# Designing a minibinder for a zeta toxin family protein

A tyrosine stands on a β-strand of the target, a zeta toxin family protein from Halomonadaceae, between neighbors whose backbone is open to pairing. The starting design, a 69-residue minibinder, lays its own strand alongside, flanked by a helix and a loop. Every structure and binding outcome discussed here is computed, not measured.

Target sequence: MNQRSPPILHLLVGVNGAGKTTFYYHQIKPRAKVAFINADEMQKQRWPDETANPQRSYEAASIAEKQRAKLIKQGKSFATETVFSHPSKLELIRDAQRSGFMVVLYHIHVATPELARKPCS

Starting binder sequence: MSEKRPRILVIVPPPLDPEGREEGERILRAIVRLLRRELGTRVPRADQEAIDENPDIIVPPGSREVVED

A model of the two together, with the target as the first chain:
Amino acid sequence: MNQRSPPILHLLVGVNGAGKTTFYYHQIKPRAKVAFINADEMQKQRWPDETANPQRSYEAASIAEKQRAKLIKQGKSFATETVFSHPSKLELIRDAQRSGFMVVLYHIHVATPELARKPCS
Amino acid sequence: MSEKRPRILVIVPPPLDPEGREEGERILRAIVRLLRRELGTRVPRADQEAIDENPDIIVPPGSREVVED
Repeated sequence: MNQRSPPILHLLVGVNGAGKTTFYYHQIKPRAKVAFINADEMQKQRWPDETANPQRSYEAASIAEKQRAKLIKQGKSFATETVFSHPSKLELIRDAQRSGFMVVLYHIHVATPELARKPCS
Repeated sequence: MSEKRPRILVIVPPPLDPEGREEGERILRAIVRLLRRELGTRVPRADQEAIDENPDIIVPPGSREVVED
């Protein structure tokens, strides 16, 4: 019946520490079997001794952006995460939709007392 | 002016901790409002047809879908 099911962009949204990565590995990966485009994991993999280096964070984000664009052009489903705090995430969604993707947004909410008490700096 | 604009399906898994549910609802509504305003995208309620046709969409037990009012 689903002869030409659209590719799916699995977009995990929530604050850092909300459980986005855990949700991917426990729920999305075993069932949808799609790649997870995650700049933090990429930075850790490529520069394991520079996980706090902001220049490497920028480089990892740029590589992740290119990987997402490639998957969109190829029509291959994938998962990625965002805090959704910047308008550039709207461009990702728009690009995927223009390429025929179905966008599924998972709003991952956490009520962690540590996050609620943390002075945001 | 396409009438069949792509939709964004929003899935809200149950939180690990029920504290802050009201704040989470407020943030979710702001996100949905932003998506509609900036993308012109429909965020329909209860898009069961899309879920039934796409088994790779993950709907954990106890999840909510965004309701349009």

All mutations are in the binder. Each mutant is built on, and compared with, the best design so far, called the baseline.

## I11T

Binder I11 sits in the pairing strand, where its backbone hydrogen-bonds to target L105 and H107 and its side chain rests against the tyrosine, Y106. With threonine here, predicted binding deteriorates relative to the baseline. No reliable bound arrangement emerges, but a hydroxyl is plausibly a poor substitute for hydrocarbon beside the ring.

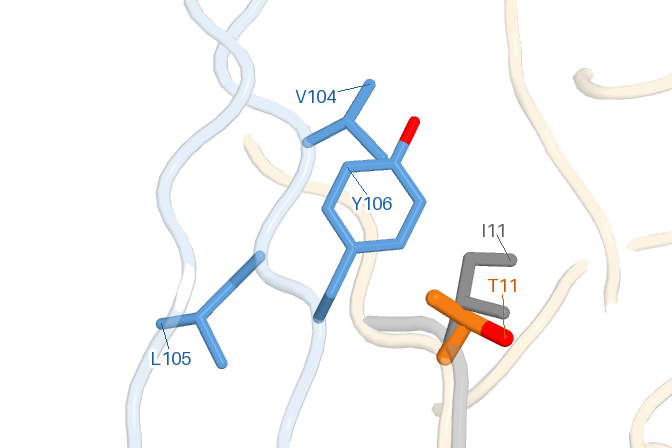
I11T near target V104, L105 and Y106, with the old side chain in gray, the new one in orange and target residues in blue. Each close-up shows one of several predicted models, with close polar atoms joined by dashes; the text counts only contacts that most of the models share.

## D56V

Binder D56 lies in a loop, touching target A32. Following D56V, predicted binding is sharply reduced. The mutant cannot be placed confidently on the target, so we can only infer that this position prefers a polar group to a branched hydrocarbon.

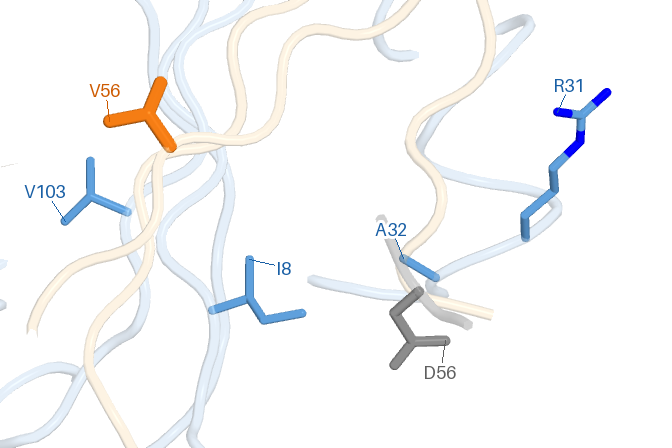
D56V overlaid on the earlier design's pose, with target I8, R31, A32 and V103.

## I11M

The isoleucine against target Y106 now becomes a longer, flexible methionine. In the prediction, this mutant seems to bind less strongly than the baseline, and its placement is uncertain. Hydrophobicity alone is apparently insufficient; isoleucine's β-branching, which favors strands, may matter too.

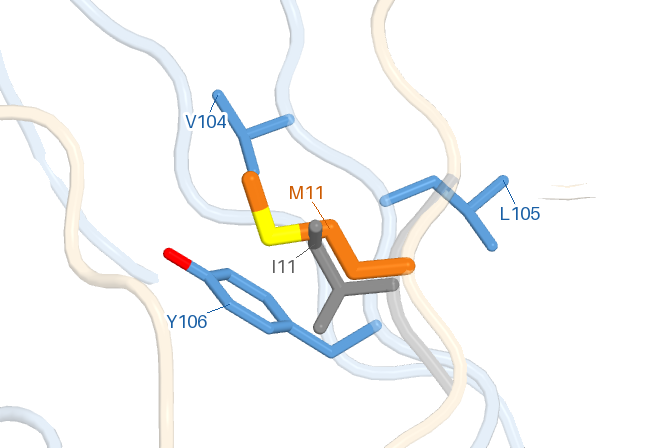
I11M beside target V104, L105 and Y106.

## L9F/L28A

Binder L9 pairs through its backbone with target V103 and L105, while L28, in the first helix, leans on target H107. The mutant's predicted binding far outperforms the baseline, and both mutations are carried forward.

F9 keeps the pairing and adds contact with target M102, and A28 still reaches H107. Binder G24 gains a backbone hydrogen bond to target H107 as G20 loses one to target H109, and other packing contacts shift. An aromatic ring suits methionine, and alanine may let the helix settle more comfortably, but their contributions cannot be separated.

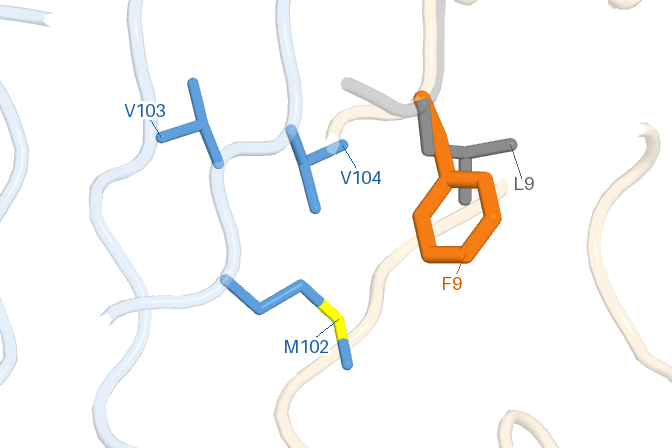
L9F with target M102, V103 and V104.

## I11V/L35M

Binder I11 lies against target Y106, whereas helix residue L35 only grazes target L90 and I93. Introduce I11V/L35M and you get no appreciable shift in predicted binding, so the baseline stays. V11 preserves the pairing and the tyrosine contact, and M35 reaches target L105. Valine is both nonpolar and β-branched, which may explain its tolerance, although the mutations could offset each other.

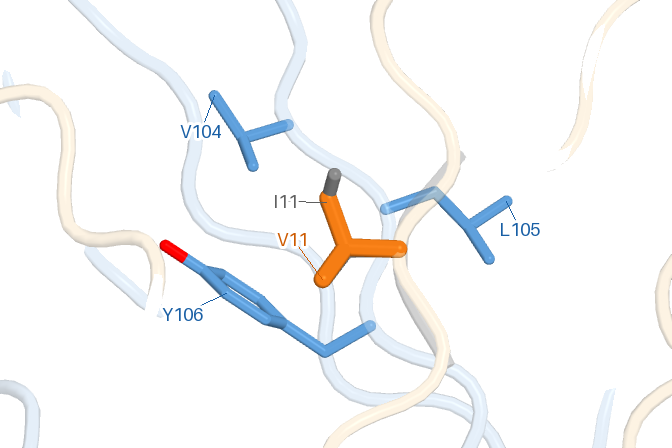
I11V alongside target V104, L105 and Y106.

## I58L/P60V

Binder loop residue I58 contacts target I28 and R31, and its backbone hydrogen-bonds to target Y106. Binder P60 rests on target F23 and Q27. Modelled engagement by this mutant wanes greatly, leaving no trustworthy pose. Both replacements are nonpolar, suggesting that the loop needs a particular shape or stiffness.

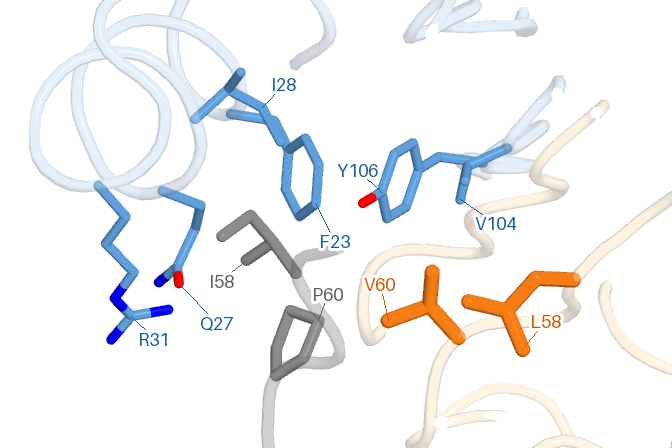
I58L/P60V overlaid on the earlier design's pose, near target F23, Q27, I28, R31 and Y106.

## P13E/I58P

Binder P13, just past the strand, touches target F23, while I58 meets target I28, R31 and Y106. With both replaced, computed binding deteriorates severely. E13 keeps F23, reaches target I108 and pairs with the backbone of target H107. P58 still packs against the target but loses the hydrogen bond to Y106, perhaps because proline lacks an amide hydrogen. That loss or the new charge could be responsible.

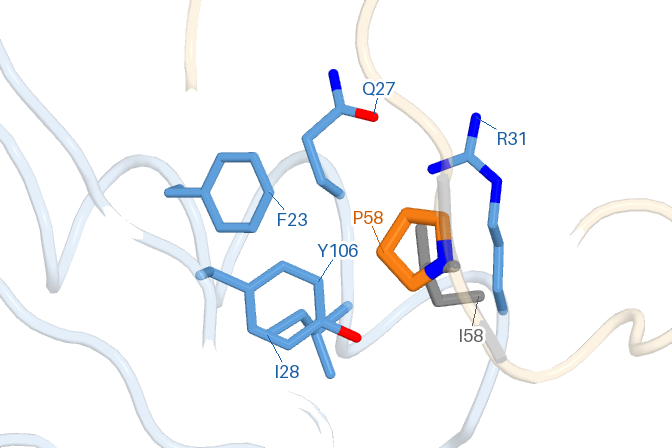
I58P among target F23, Q27, I28, R31 and Y106.

## G20D/G24A

In the binder's first helix, G20 brushes target H109 and A111, and the G24 backbone hydrogen-bonds to target H107. Following G20D/G24A, predicted binding is enhanced, and this mutant becomes the baseline.

Both new side chains lie against target H109, although the hydrogen bond to H107 disappears. Replacing flexible glycines probably steadies the helix while giving the histidine a surface to rest on. Neither mutation can be credited alone.

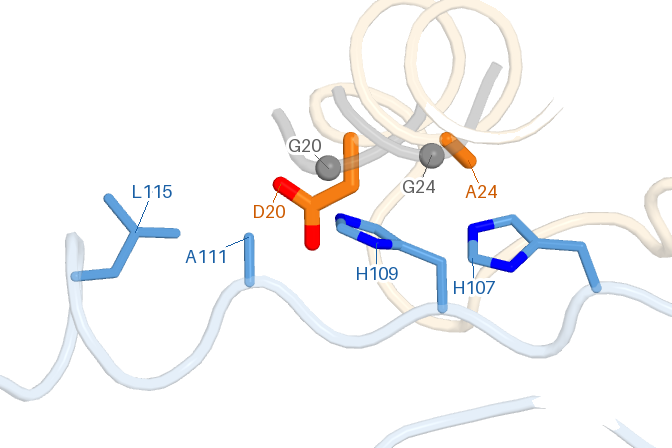
G20D/G24A with target H107, H109, A111 and L115.

## P13E

Here the binder proline touching target F23 is the only residue changed. The mutant is predicted to bind far less strongly than the baseline. E13 keeps the F23 contact and gains backbone pairing with target H107, and further contacts appear elsewhere, so the contacts do not explain the decline. Losing proline's rigidity, or shielding a carboxylate from water beside a phenyl ring, may be costly.

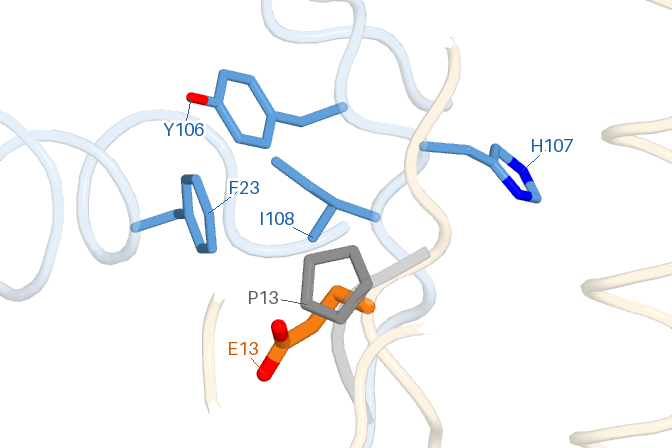
P13E near target F23, Y106, H107 and I108.

## A24Y

Binder A24 presents a methyl group to target H109. With tyrosine in its place, modelled binding underperforms the baseline. Y24 touches H109 and makes a backbone hydrogen bond to target H107, but binder D20 and E23 both lose contact with H109. The large ring likely crowds its neighbors away from the histidine.

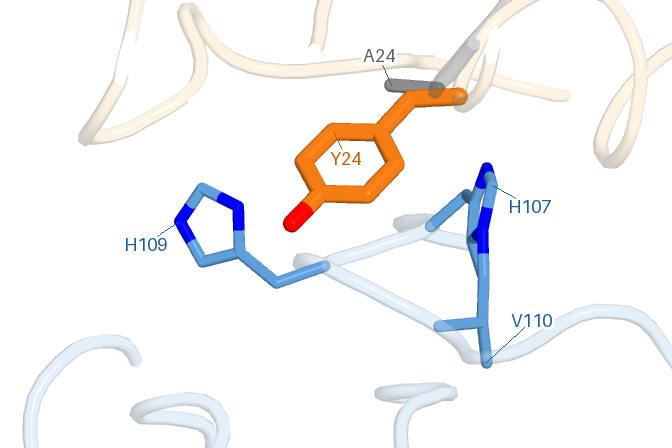
A24Y beside target H107, H109 and V110.

## P13W/L35E

Binder P13 meets target F23, and L35 lies at the fringe of target F84, L90 and I93. Introduce P13W/L35E and you get a steep decline in predicted binding, with no dependable pose. Tryptophan may be too bulky for the loop, and glutamate would bring a charge toward a hydrophobic patch.

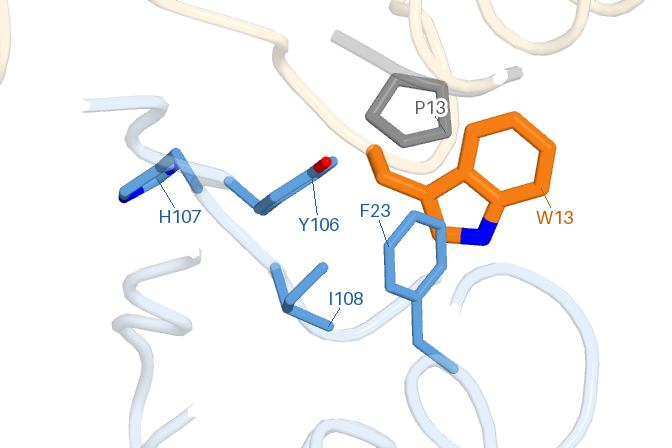
P13W with target F23, Y106, H107 and I108.

## D56Q

The binder aspartate touching target A32 becomes a longer, neutral glutamine. Predicted engagement of the target intensifies, and D56Q joins the baseline.

Q56 still touches A32 and now hydrogen-bonds to its backbone and to target S77. Binder N54 gains contact with target M102, though binder R7 loses its pairing with target V103. Glutamine probably benefits from extra reach and an amide that can both donate and accept hydrogen bonds, neither of which valine offers.

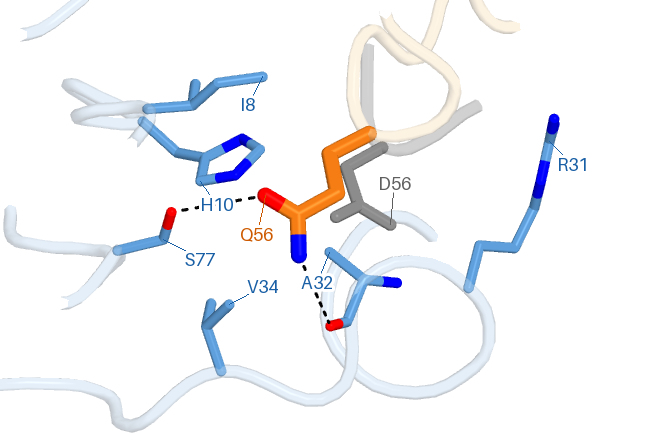
D56Q among target I8, H10, R31, A32, V34 and S77.

## E23K/L39F

Along the binder's first helix, E23 touches target H109, and L39 nestles against target L90, I93 and R94. With E23K/L39F, predicted binding deteriorates markedly. Both new residues keep those partners, while binder P6 loses target Q97 and binder R7 regains its pairing. These changes explain little; either the charge reversal or the larger ring might be unfavorable.

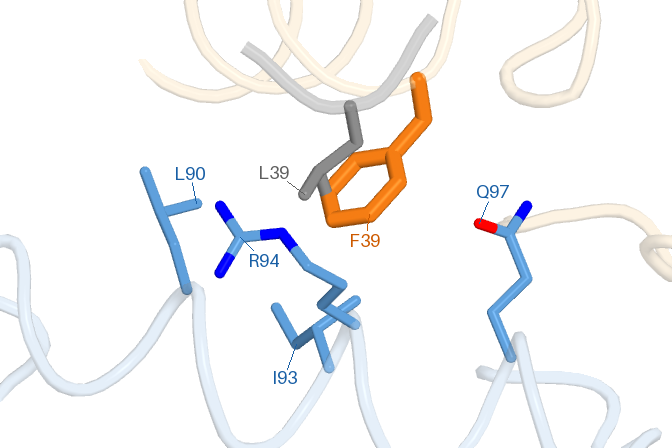
L39F with target L90, I93, R94 and Q97.

## L16P/T41V

Both positions lie in binder loops: L16 has no lasting target contact, and T41 hydrogen-bonds to target Q97. Following L16P/T41V, computed binding is reduced. P16 only skims target H109, and V41 scarcely reaches Q97. Valine resembles threonine in shape but lacks its hydroxyl, so the lost hydrogen bond is a plausible cause, though proline may contribute.

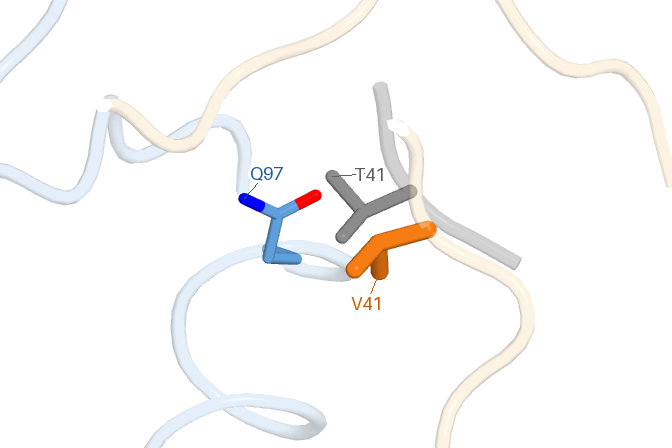
T41V next to target Q97.

## T41V/V43P

Binder T41, the partner of target Q97, changes together with loop residue V43, which makes no consistent contact. This mutant appears to bind less strongly than the baseline in the prediction. P43 remains unengaged, V41 loses the hydrogen bond, and binder Q56 loses its bond to the backbone of target A32. The repeated decline casts suspicion on T41V without isolating it.

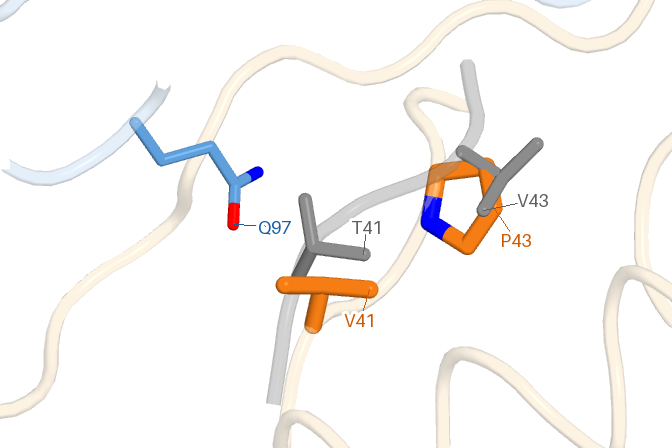
T41V/V43P with target Q97.

## T41V/Q56D

Binder T41 hydrogen-bonds to target Q97, and binder Q56 to target A32 and S77. The mutant's expected binding falls short of the baseline. V41 touches Q97 without bonding to it, and D56 makes only glancing contacts. Undoing D56Q probably accounts for at least part of the loss.

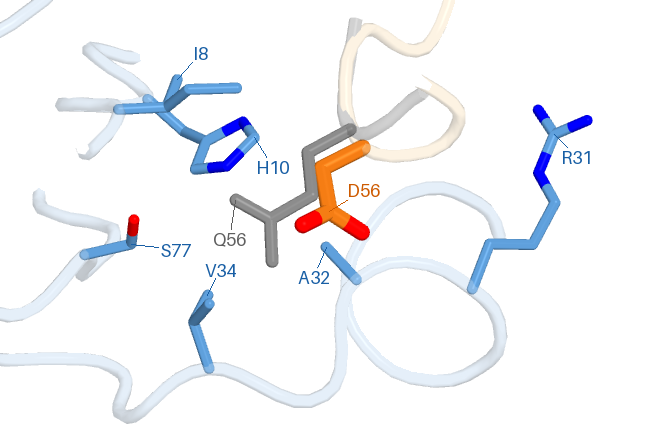
Q56D near target I8, H10, R31, A32, V34 and S77.

## V12L/E49K

Binder strand residue V12 contacts target H107, while E49, in the second helix, has no stable target partner. Introduce V12L/E49K and you get a decline in modelled binding. L12 still meets H107 and K49 finds no partner, so the contacts offer no clear explanation. Leucine's weaker strand preference or the altered charge could matter.

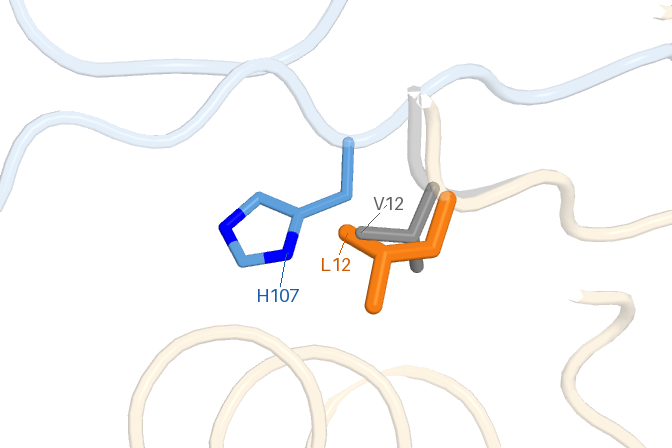
V12L beside target H107.

## A28R/P60E

Binder A28 sits against target H107, and binder P60 against target F23 and Q27. Predicted engagement by this mutant wanes drastically, and no convincing complex forms. Arginine may not fit where alanine does, and glutamate trades a rigid, nonpolar ring for a flexible charge.

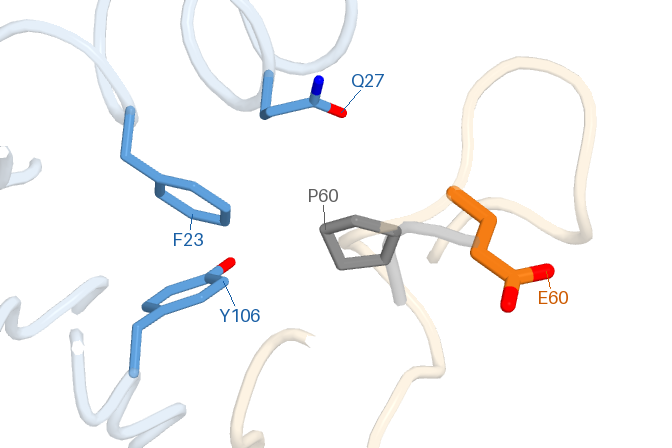
P60E with target F23, Q27 and Y106.

## The resulting design

The best design is the baseline established by D56Q, carrying L9F/G20D/G24A/L28A/D56Q. It is predicted to bind far better than the start, and its interface is modelled with confidence.

Final binder sequence: MSEKRPRIFVIVPPPLDPEDREEAERIARAIVRLLRRELGTRVPRADQEAIDENPQIIVPPGSREVVED

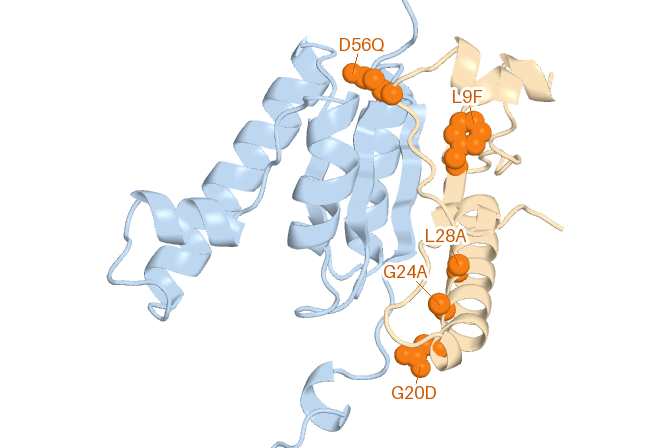
The whole final complex, with the target in pale blue, the binder in pale orange and side chains that differ from the start as orange spheres.

## What this target wants from a binder

The predictions favor a central strand in which binder positions 9 and 11 pair with target V103, L105 and H107. The preferred design has an aromatic residue at 9, beside target M102 and V104, and a nonpolar, β-branched one at 11, against target Y106.

On the binder helix, they favor alanines at 24 and 28, together with D20 and E23, around target H107 and H109. Farther along, aliphatic I31, L34 and L39 cover the target's F84, L90 and I93 patch. In the binder loops, they favor P13 and P60 against target F23, I58 against target I28 and R31, and polar partners for polar groups: Q56 for target A32 and S77, and probably T41 for target Q97.

The predictions disfavor threonine or methionine at binder position 11, glutamate at 13, a bulky ring at 24 and valine at 56. Evidence against large or charged residues at 28, 35 and 60 is less direct, because it comes from paired mutations. Throughout, added contacts alone do not ensure better predicted binding; the side chain's size, polarity and backbone preference also need to suit its position.